A binder for this ChrR-like cupin domain-containing protein, from Acidobacteriota, has two kinds of chemistry to satisfy. The site pairs a greasy, leucine-rich helix with loops and strands that expose backbone groups and charges, so a small helical protein must cover hydrocarbon without stranding polar atoms. All structures and binding effects described here are computed, not measured.

The target sequence: MTMKKLIMLALLLASVRLAGAEETKSFRLRSSSLPWQAMELPGVPKGVQQRVLHDQKDKKLISAIVKFPKGYREPRHYHTTCGHSLYILKGRLHSPEGDLTPGMFIYSAINERHGPFTAMEETELLFYTDGPFDFIVEDTNPVSK

The starting 64-residue minibinder: SQYLVQIVDELTAILFEAMRTGEIRAGLQKMLRVARKAEAEALDPKDKATFRGLAEVVQDMLNN

This is the structural model for those sequences.
Amino acid sequence: MTMKKLIMLALLLASVRLAGAEETKSFRLRSSSLPWQAMELPGVPKGVQQRVLHDQKDKKLISAIVKFPKGYREPRHYHTTCGHSLYILKGRLHSPEGDLTPGMFIYSAINERHGPFTAMEETELLFYTDGPFDFIVEDTNPVSK
Amino acid sequence: SQYLVQIVDELTAILFEAMRTGEIRAGLQKMLRVARKAEAEALDPKDKATFRGLAEVVQDMLNN
């Protein structure tokens, strides 16, 4: 196997990728065919995984399947640049206002505080934003001195 | 498509790891398995055709 053949294969993959990334047309995919990837966003506690369904980089909009491991805790927080929607697919998230369970749809508006959430079991949900995502932890002291 | 881009990124990572380690044939065999699975599972006909073509290229490299 020559190095030239391997380089040509790498160039082919790059060309296919560029063509696929430039396509703005409708598409279909099976989410279970996508790899799980770590969600590494500023302020978001580590341990969250995602399967990105649609990443519109030019608009900074994302849709993903998100997975929380059992015991994952998301602090009370808000977003300054988007609202977002959740649809629970599996599992259970505990919140002060009650548990979030499969079939529930939750919209969190821009600047609206929500959480904390605790994953009482491994939880999967559909997540999508209506603007650029940020994550601002509410720094509160629940034990006032 | 997001599907095409993510699977092609996986194939690229396999190839570069094979080049780094020198385990070329094992890397190509893994790429072939990934490409054929991606062809089978693709819902978009253009993605199916793309992964079929990539699998054929990798198969030809393994055969020669």

Each candidate adds mutations to the template, the best binder so far, and is compared with it.

## Candidate 1

The thing to know about Gln2Arg + Val8Ile is that it is predicted to weaken the interaction. In the binder's first helix, Arg2 trades contact with target Leu53 for His54 and a hydrogen bond to the Thr24 backbone. Ile8 adds target Val16 to its neighbours Leu13 and Arg17. These larger side chains may fit less comfortably, though neither can be blamed separately. The template stays.

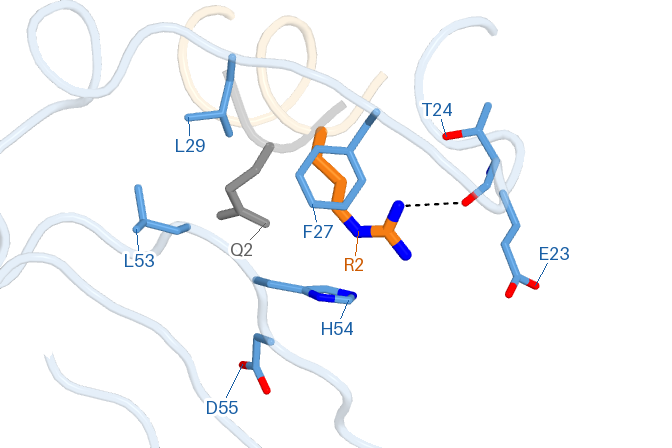
Gln2Arg near target Thr24, Phe27, Leu53 and His54, with the old side chain gray, the new one orange and target residues blue. The close-ups each come from a single predicted structure, whose polar contacts are dashed; the text goes by what most predictions agree on, which may be fewer bonds.

## Candidate 2

Leu4Gln is expected to strengthen the complex. Leu4, in the first helix, simply rests against target Val16. Glutamine keeps that contact, reaches Gly20 and hydrogen-bonds to the Val16 backbone, probably a good match for the end of a helix, where carbonyls lack partners. Binder Asp44 also gains a salt bridge and a backbone hydrogen bond with target Arg28. This becomes the template.

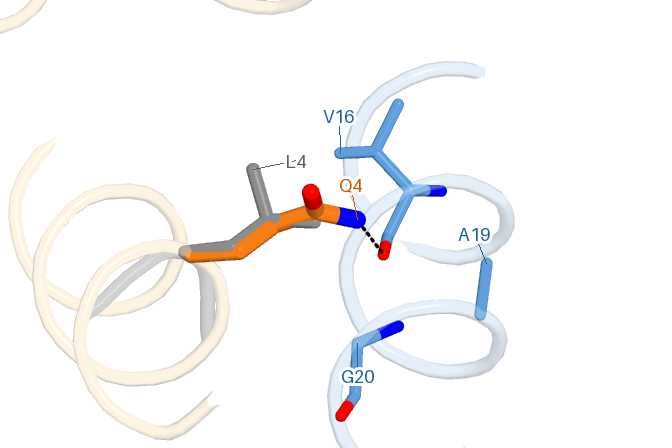
Leu4Gln beside target Val16, Ala19 and Gly20.

## Candidate 3

For Tyr3Phe + Leu43Lys, the predicted verdict is a much impaired binder. Phe3 keeps target Ser33 but loses Leu29. Leu43, in the loop after the binder's second helix, lies along target Arg28, Leu29 and Arg30; lysine gives up that packing and brings a positive charge near Arg30. Repulsion and lost hydrophobic cover are plausible causes. Neither mutation is kept.

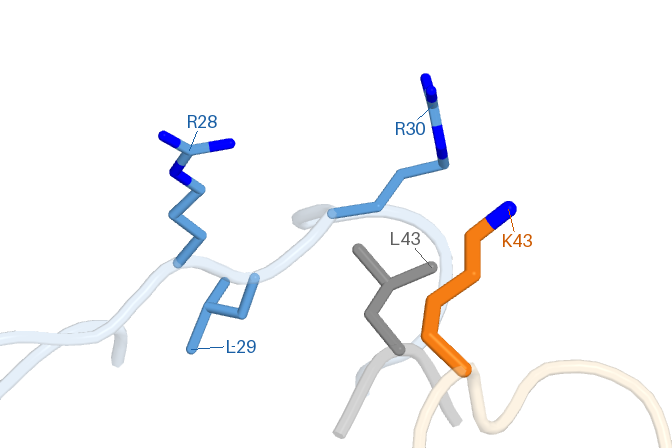
Leu43Lys next to target Arg28, Leu29 and Arg30.

## Candidate 4

Checked in silico, Leu28Phe + Leu54Asp looks like a downgrade. Phe28, in the second helix, makes firmer contact than leucine, settling against target Leu6 and Leu9. In the third helix, however, Leu54 covers target Leu12, Leu13 and Val16, which aspartate only grazes. A short, charged side chain on this oily patch probably outweighs any gain. The template stays.

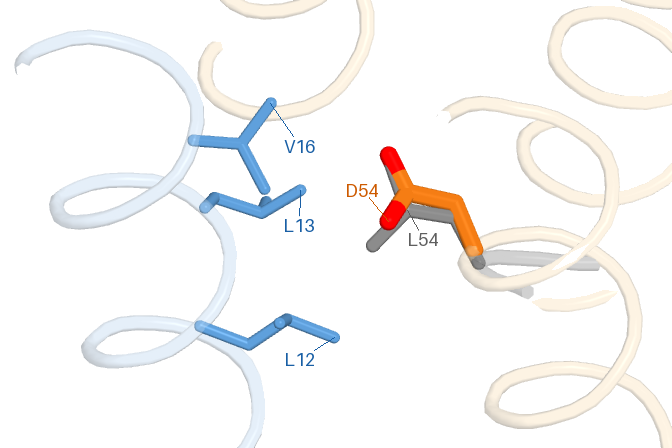
Leu54Asp facing target Leu12, Leu13 and Val16.

## Candidate 5

Val8Trp is predicted to weaken the interaction greatly. Tryptophan keeps valine's target neighbours, Leu13, Val16 and Arg17, and even hydrogen-bonds to the Leu13 backbone. But binder Gln4 loses its hold on target Val16 and Gly20, suggesting that the bulky ring wedges the helices apart. Val8 stays.

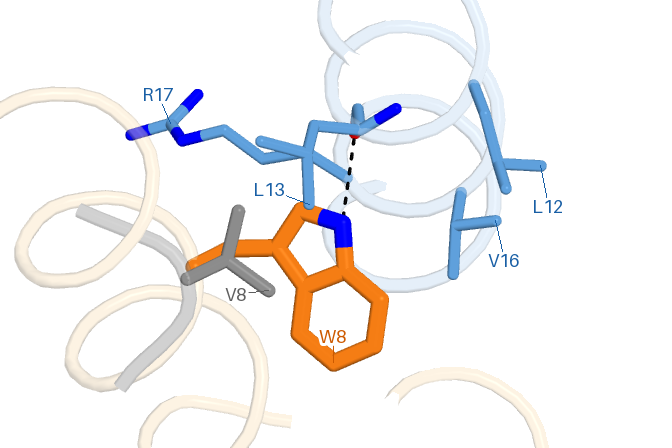
Val8Trp among target Leu12, Leu13, Val16 and Arg17.

## Candidate 6

Note that Val5Tyr is expected to weaken the complex. Val5, in the first helix, nestles against target Arg17, Gly20 and Ala21. Tyrosine hydrogen-bonds to Arg17 but loses Gly20. Glycine and alanine let a helix approach closely, which probably suits a compact side chain. Val5 stays.

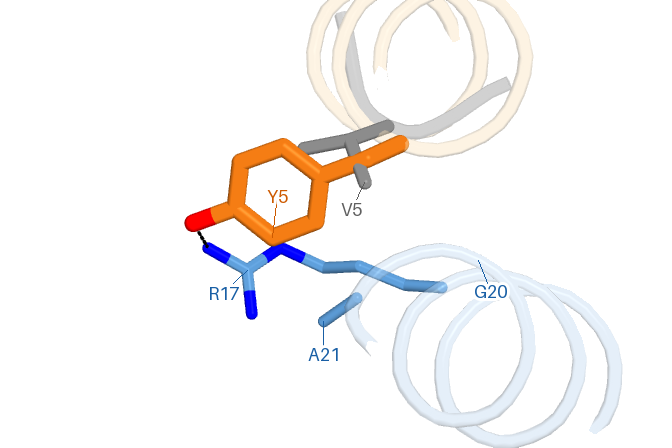
Val5Tyr against target Arg17, Gly20 and Ala21.

## Candidate 7

Ser1Gln + Leu11Phe + Glu41Lys + Val57Leu is judged, by computation, a much impaired binder. In the template, Ser1 makes backbone hydrogen bonds with target Gly20 and Glu23, Glu41 bonds to Ser33, and Leu11 and Val57 touch Leu13 and Leu12 respectively. The candidate cannot be placed reliably on the target, so its contacts offer no explanation. All four mutations are dropped.

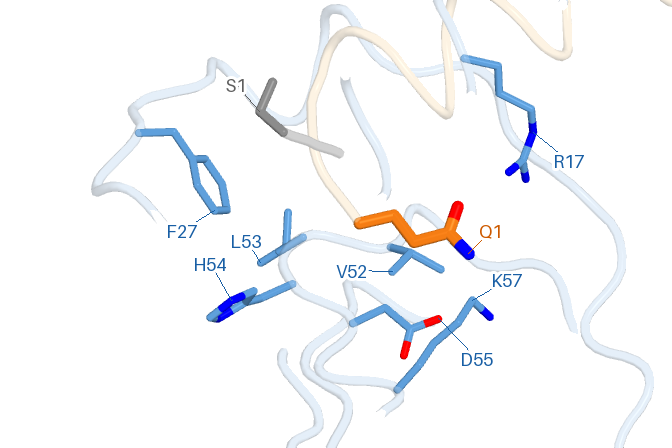
Ser1Gln, with the candidate laid onto the template's pose, near target Arg17, Phe27 and Val52 to Asp55.

## Candidate 8

In silico, Asp44Gln + Val57Thr looks like an upgrade. Gln44 gives up the salt bridge with target Arg28 but still touches Phe27 and Arg28 and bonds to the Arg28 backbone. In the third helix, Thr57 meets target Leu12 just as the similarly shaped valine does. Binder Gln4 and Leu43 lose hydrogen bonds, so the contacts do not explain the gain. Both mutations enter the template.

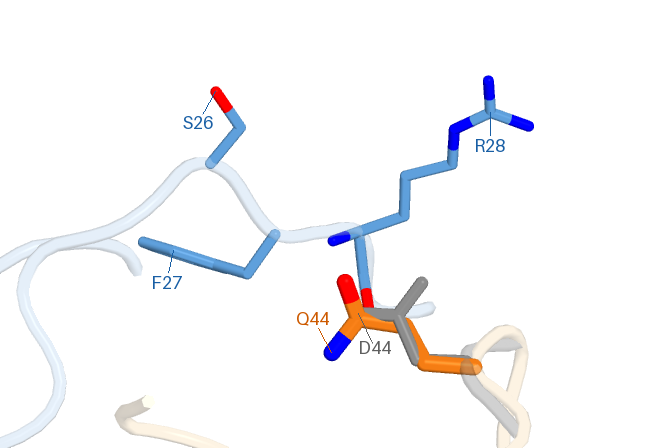
Asp44Gln beside target Ser26, Phe27 and Arg28.

## Candidate 9

What matters about Glu41Asp + Gln44Asp is that it is predicted to weaken the interaction. Asp41, in the second helix, preserves glutamate's hydrogen bond to target Ser33, and Asp44 restores the salt bridge with Arg28. No loss of contact accounts for the result, although the shorter Asp41 might have to strain to reach its partner. The template stays.

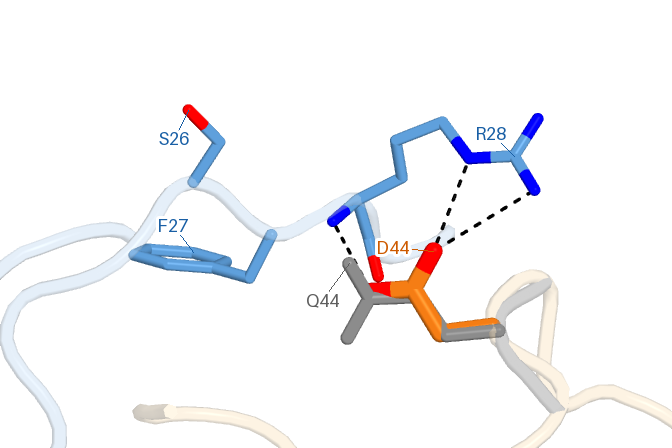
Gln44Asp alongside target Ser26, Phe27 and Arg28.

## Candidate 10

Tyr3Glu + Ile7Val is expected to weaken the complex considerably. Glu3 still touches target Leu29, adds Leu34 and hydrogen-bonds to Ser33, but puts a charge where an aromatic ring covered leucine. Val7, like isoleucine, only brushes this target segment. Binder Ser1 loses target Phe27 and Gln2 loses Val52 and Leu53, suggesting that the tip of the first helix comes unseated. Neither mutation is kept.

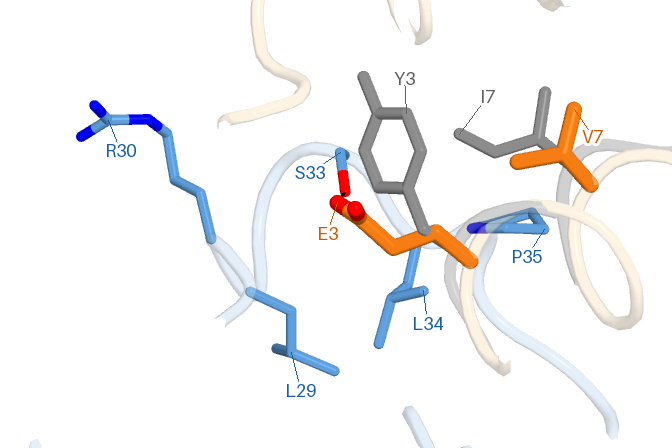
Tyr3Glu + Ile7Val near target Leu29, Ser33, Leu34 and Pro35.

## Candidate 11

The modelled verdict on Gln2Arg + Leu43Lys + Gly53Ala + Asn64Asp is a much impaired binder. Arg2 leaves target Val52 and Leu53, and Lys43 abandons the Arg28 to Arg30 loop. Binder position 53 stays out of the interface, while the terminal Asp64 gains a salt bridge with target Lys5. That peripheral pairing apparently cannot offset the lost packing. The template stays.

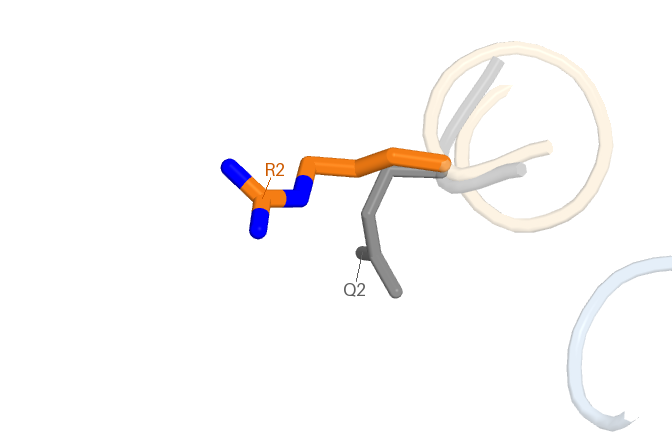
Gln2Arg, with the old binder laid onto the new pose and no target residue close enough to draw.

## Candidate 12

Gln6Asn + Ile24His + Gln44Asp + Lys46Gln comes out of the computation as an upgrade. The shorter Asn6 lets go of target Pro35 but keeps Leu34 and the hydrogen bond to the Val52 backbone. His24, in the second helix, takes over isoleucine's contact with target Leu6. Asp44 regains its salt bridge with Arg28, while Gln46 gives up lysine's with Glu23.

Binder Gln2 also picks up target Phe27 and the Asp55 backbone, and Tyr3 reaches Leu34, although Phe16 and Thr57 slip off the target helix. A better-seated first helix may explain the gain, but no single mutation can take the credit. All four enter the template.

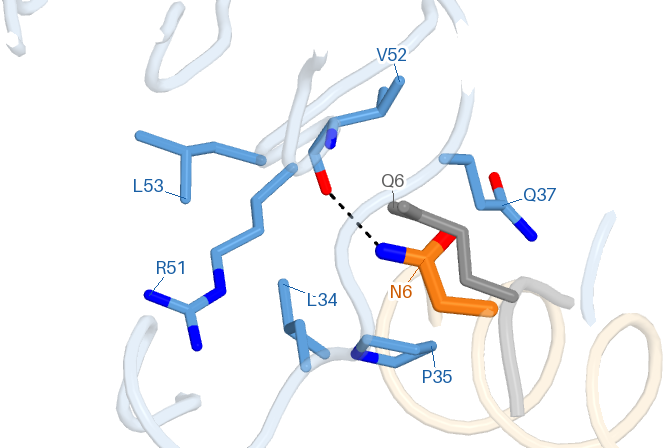
Gln6Asn near target Leu34, Pro35 and Val52.

## Candidate 13

The point about Ala38Gly is that it is predicted to leave the interaction essentially alone. Neither residue at this position in the second helix makes lasting contact with the target, so removing a methyl group presumably costs the interface little. Ala38 stays.

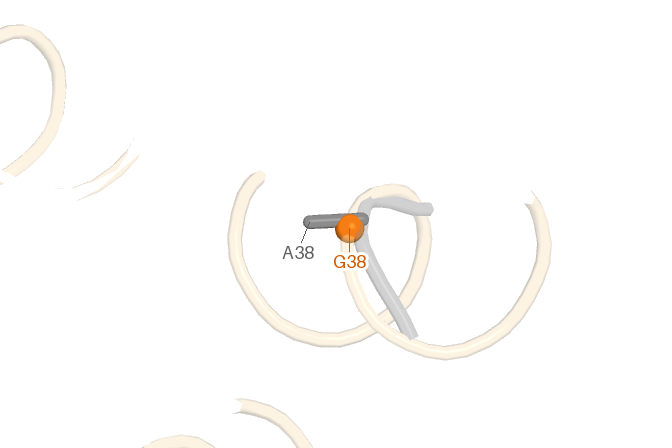
Ala38Gly, with no target residue close enough to draw.

## Candidate 14

Glu10Ile + Thr12Val is expected to weaken the complex substantially. Both make the first helix greasier: Ile10 adds target Gln37 to glutamate's contact with Pro35, and Val12 meets Leu13 more firmly than threonine. Yet binder Ser1 loses target Phe27, and Gln2 loses its packing against Val52 and Leu53. Extra contact midway along the helix may come at the expense of its tip. The template stays.

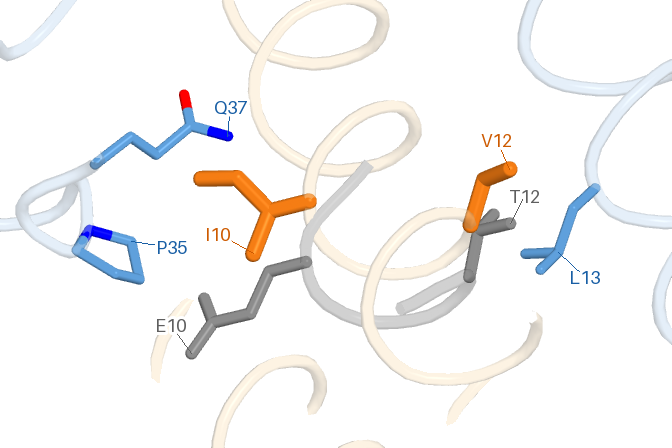
Glu10Ile + Thr12Val near target Leu13, Pro35 and Gln37.

## Candidate 15

For Val5Leu + Asp9Trp + Glu10Trp + Thr12Ile, the computed verdict is a much impaired binder. Leu5 keeps valine's neighbours, Trp10 still meets target Pro35, and Ile12 presses closer to Leu13. Trp9 reaches target Gln37 but sacrifices aspartate's salt bridge with Arg17, and binder Val8 loses target Val16. Crowding and the lost charge pair are both plausible causes. None is carried forward.

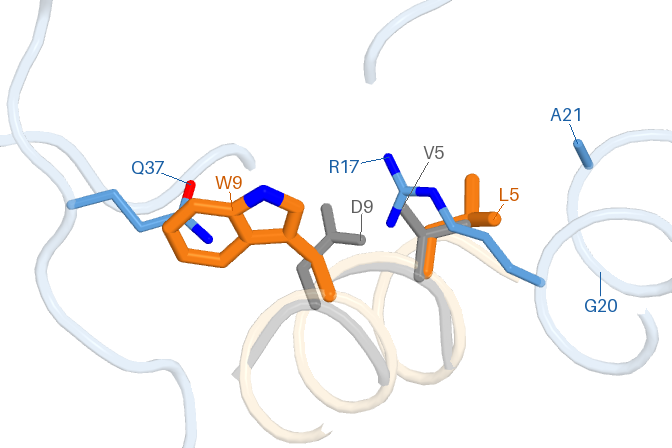
Val5Leu and Asp9Trp near target Arg17, Gly20, Ala21 and Gln37.

## Candidate 16

Tested in silico, Ser1Pro + Glu10Ile looks like a large downgrade. Pro1 keeps target Phe27 but loses serine's backbone hydrogen bond with Gly20, perhaps because its ring constrains the chain. Ile10 again touches target Pro35 and Gln37, and again binder Gln2 loses Val52. Either mutation could be responsible, and the template stays.

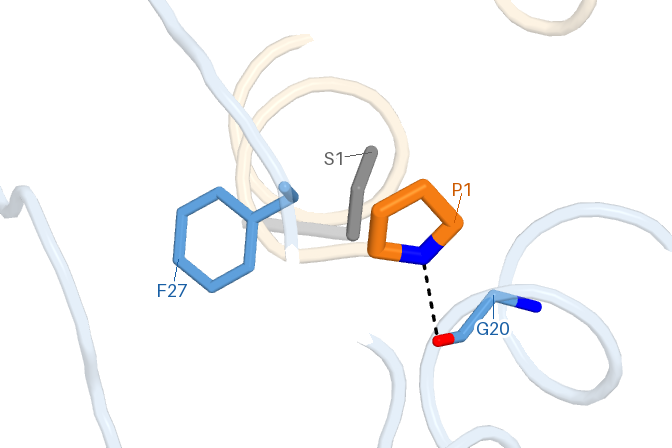
Ser1Pro beside target Gly20 and Phe27.

## What this target asks of a binder

The best design is candidate 12, which carries Leu4Gln, Gln6Asn, Ile24His, Lys46Gln and Val57Thr, with Asp44 as it began. It is predicted to bind far better than the starting design, through a confidently modelled interface.

Its sequence: SQYQVNIVDELTAILFEAMRTGEHRAGLQKMLRVARKAEAEALDPQDKATFRGLAETVQDMLNN

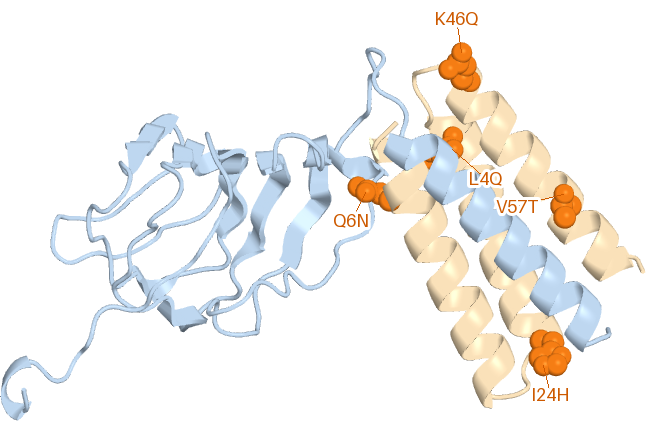
The final complex, with the target pale blue, the binder pale orange and side chains that differ from the start shown as orange spheres.

The predictions favor hydrophobic cover for the target's helix, from Leu6 to Val16, supplied by binder Leu11, Leu15, Met19, Leu28, Met31, Leu54, Val58 and Met61, though most of these go untested. Binder positions 5 and 8 do best with compact valines, while Tyr3 and Leu43 cover target Leu29.

Around that core, the models favor small or neutral polar residues that reach target backbone: Ser1 to Gly20, Gln2 to Asp55, Gln4 to Val16 and Asn6 to Val52. Of the mutations kept, only Leu4Gln shows its predicted benefit in isolation. Binder Asp9 and Asp44 pair with target Arg17 and Arg28, although glutamine also serves at 44, and Glu41 bonds to target Ser33.

The predictions argue against aromatic bulk at binder positions 5 and 8. Less directly, since these mutations come in combinations, they disfavor positive charge at 2 or 43, negative charge at 3 or 54, and large hydrophobic residues at 9 or 10. A new contact seems worth little if it unseats the start of the first helix.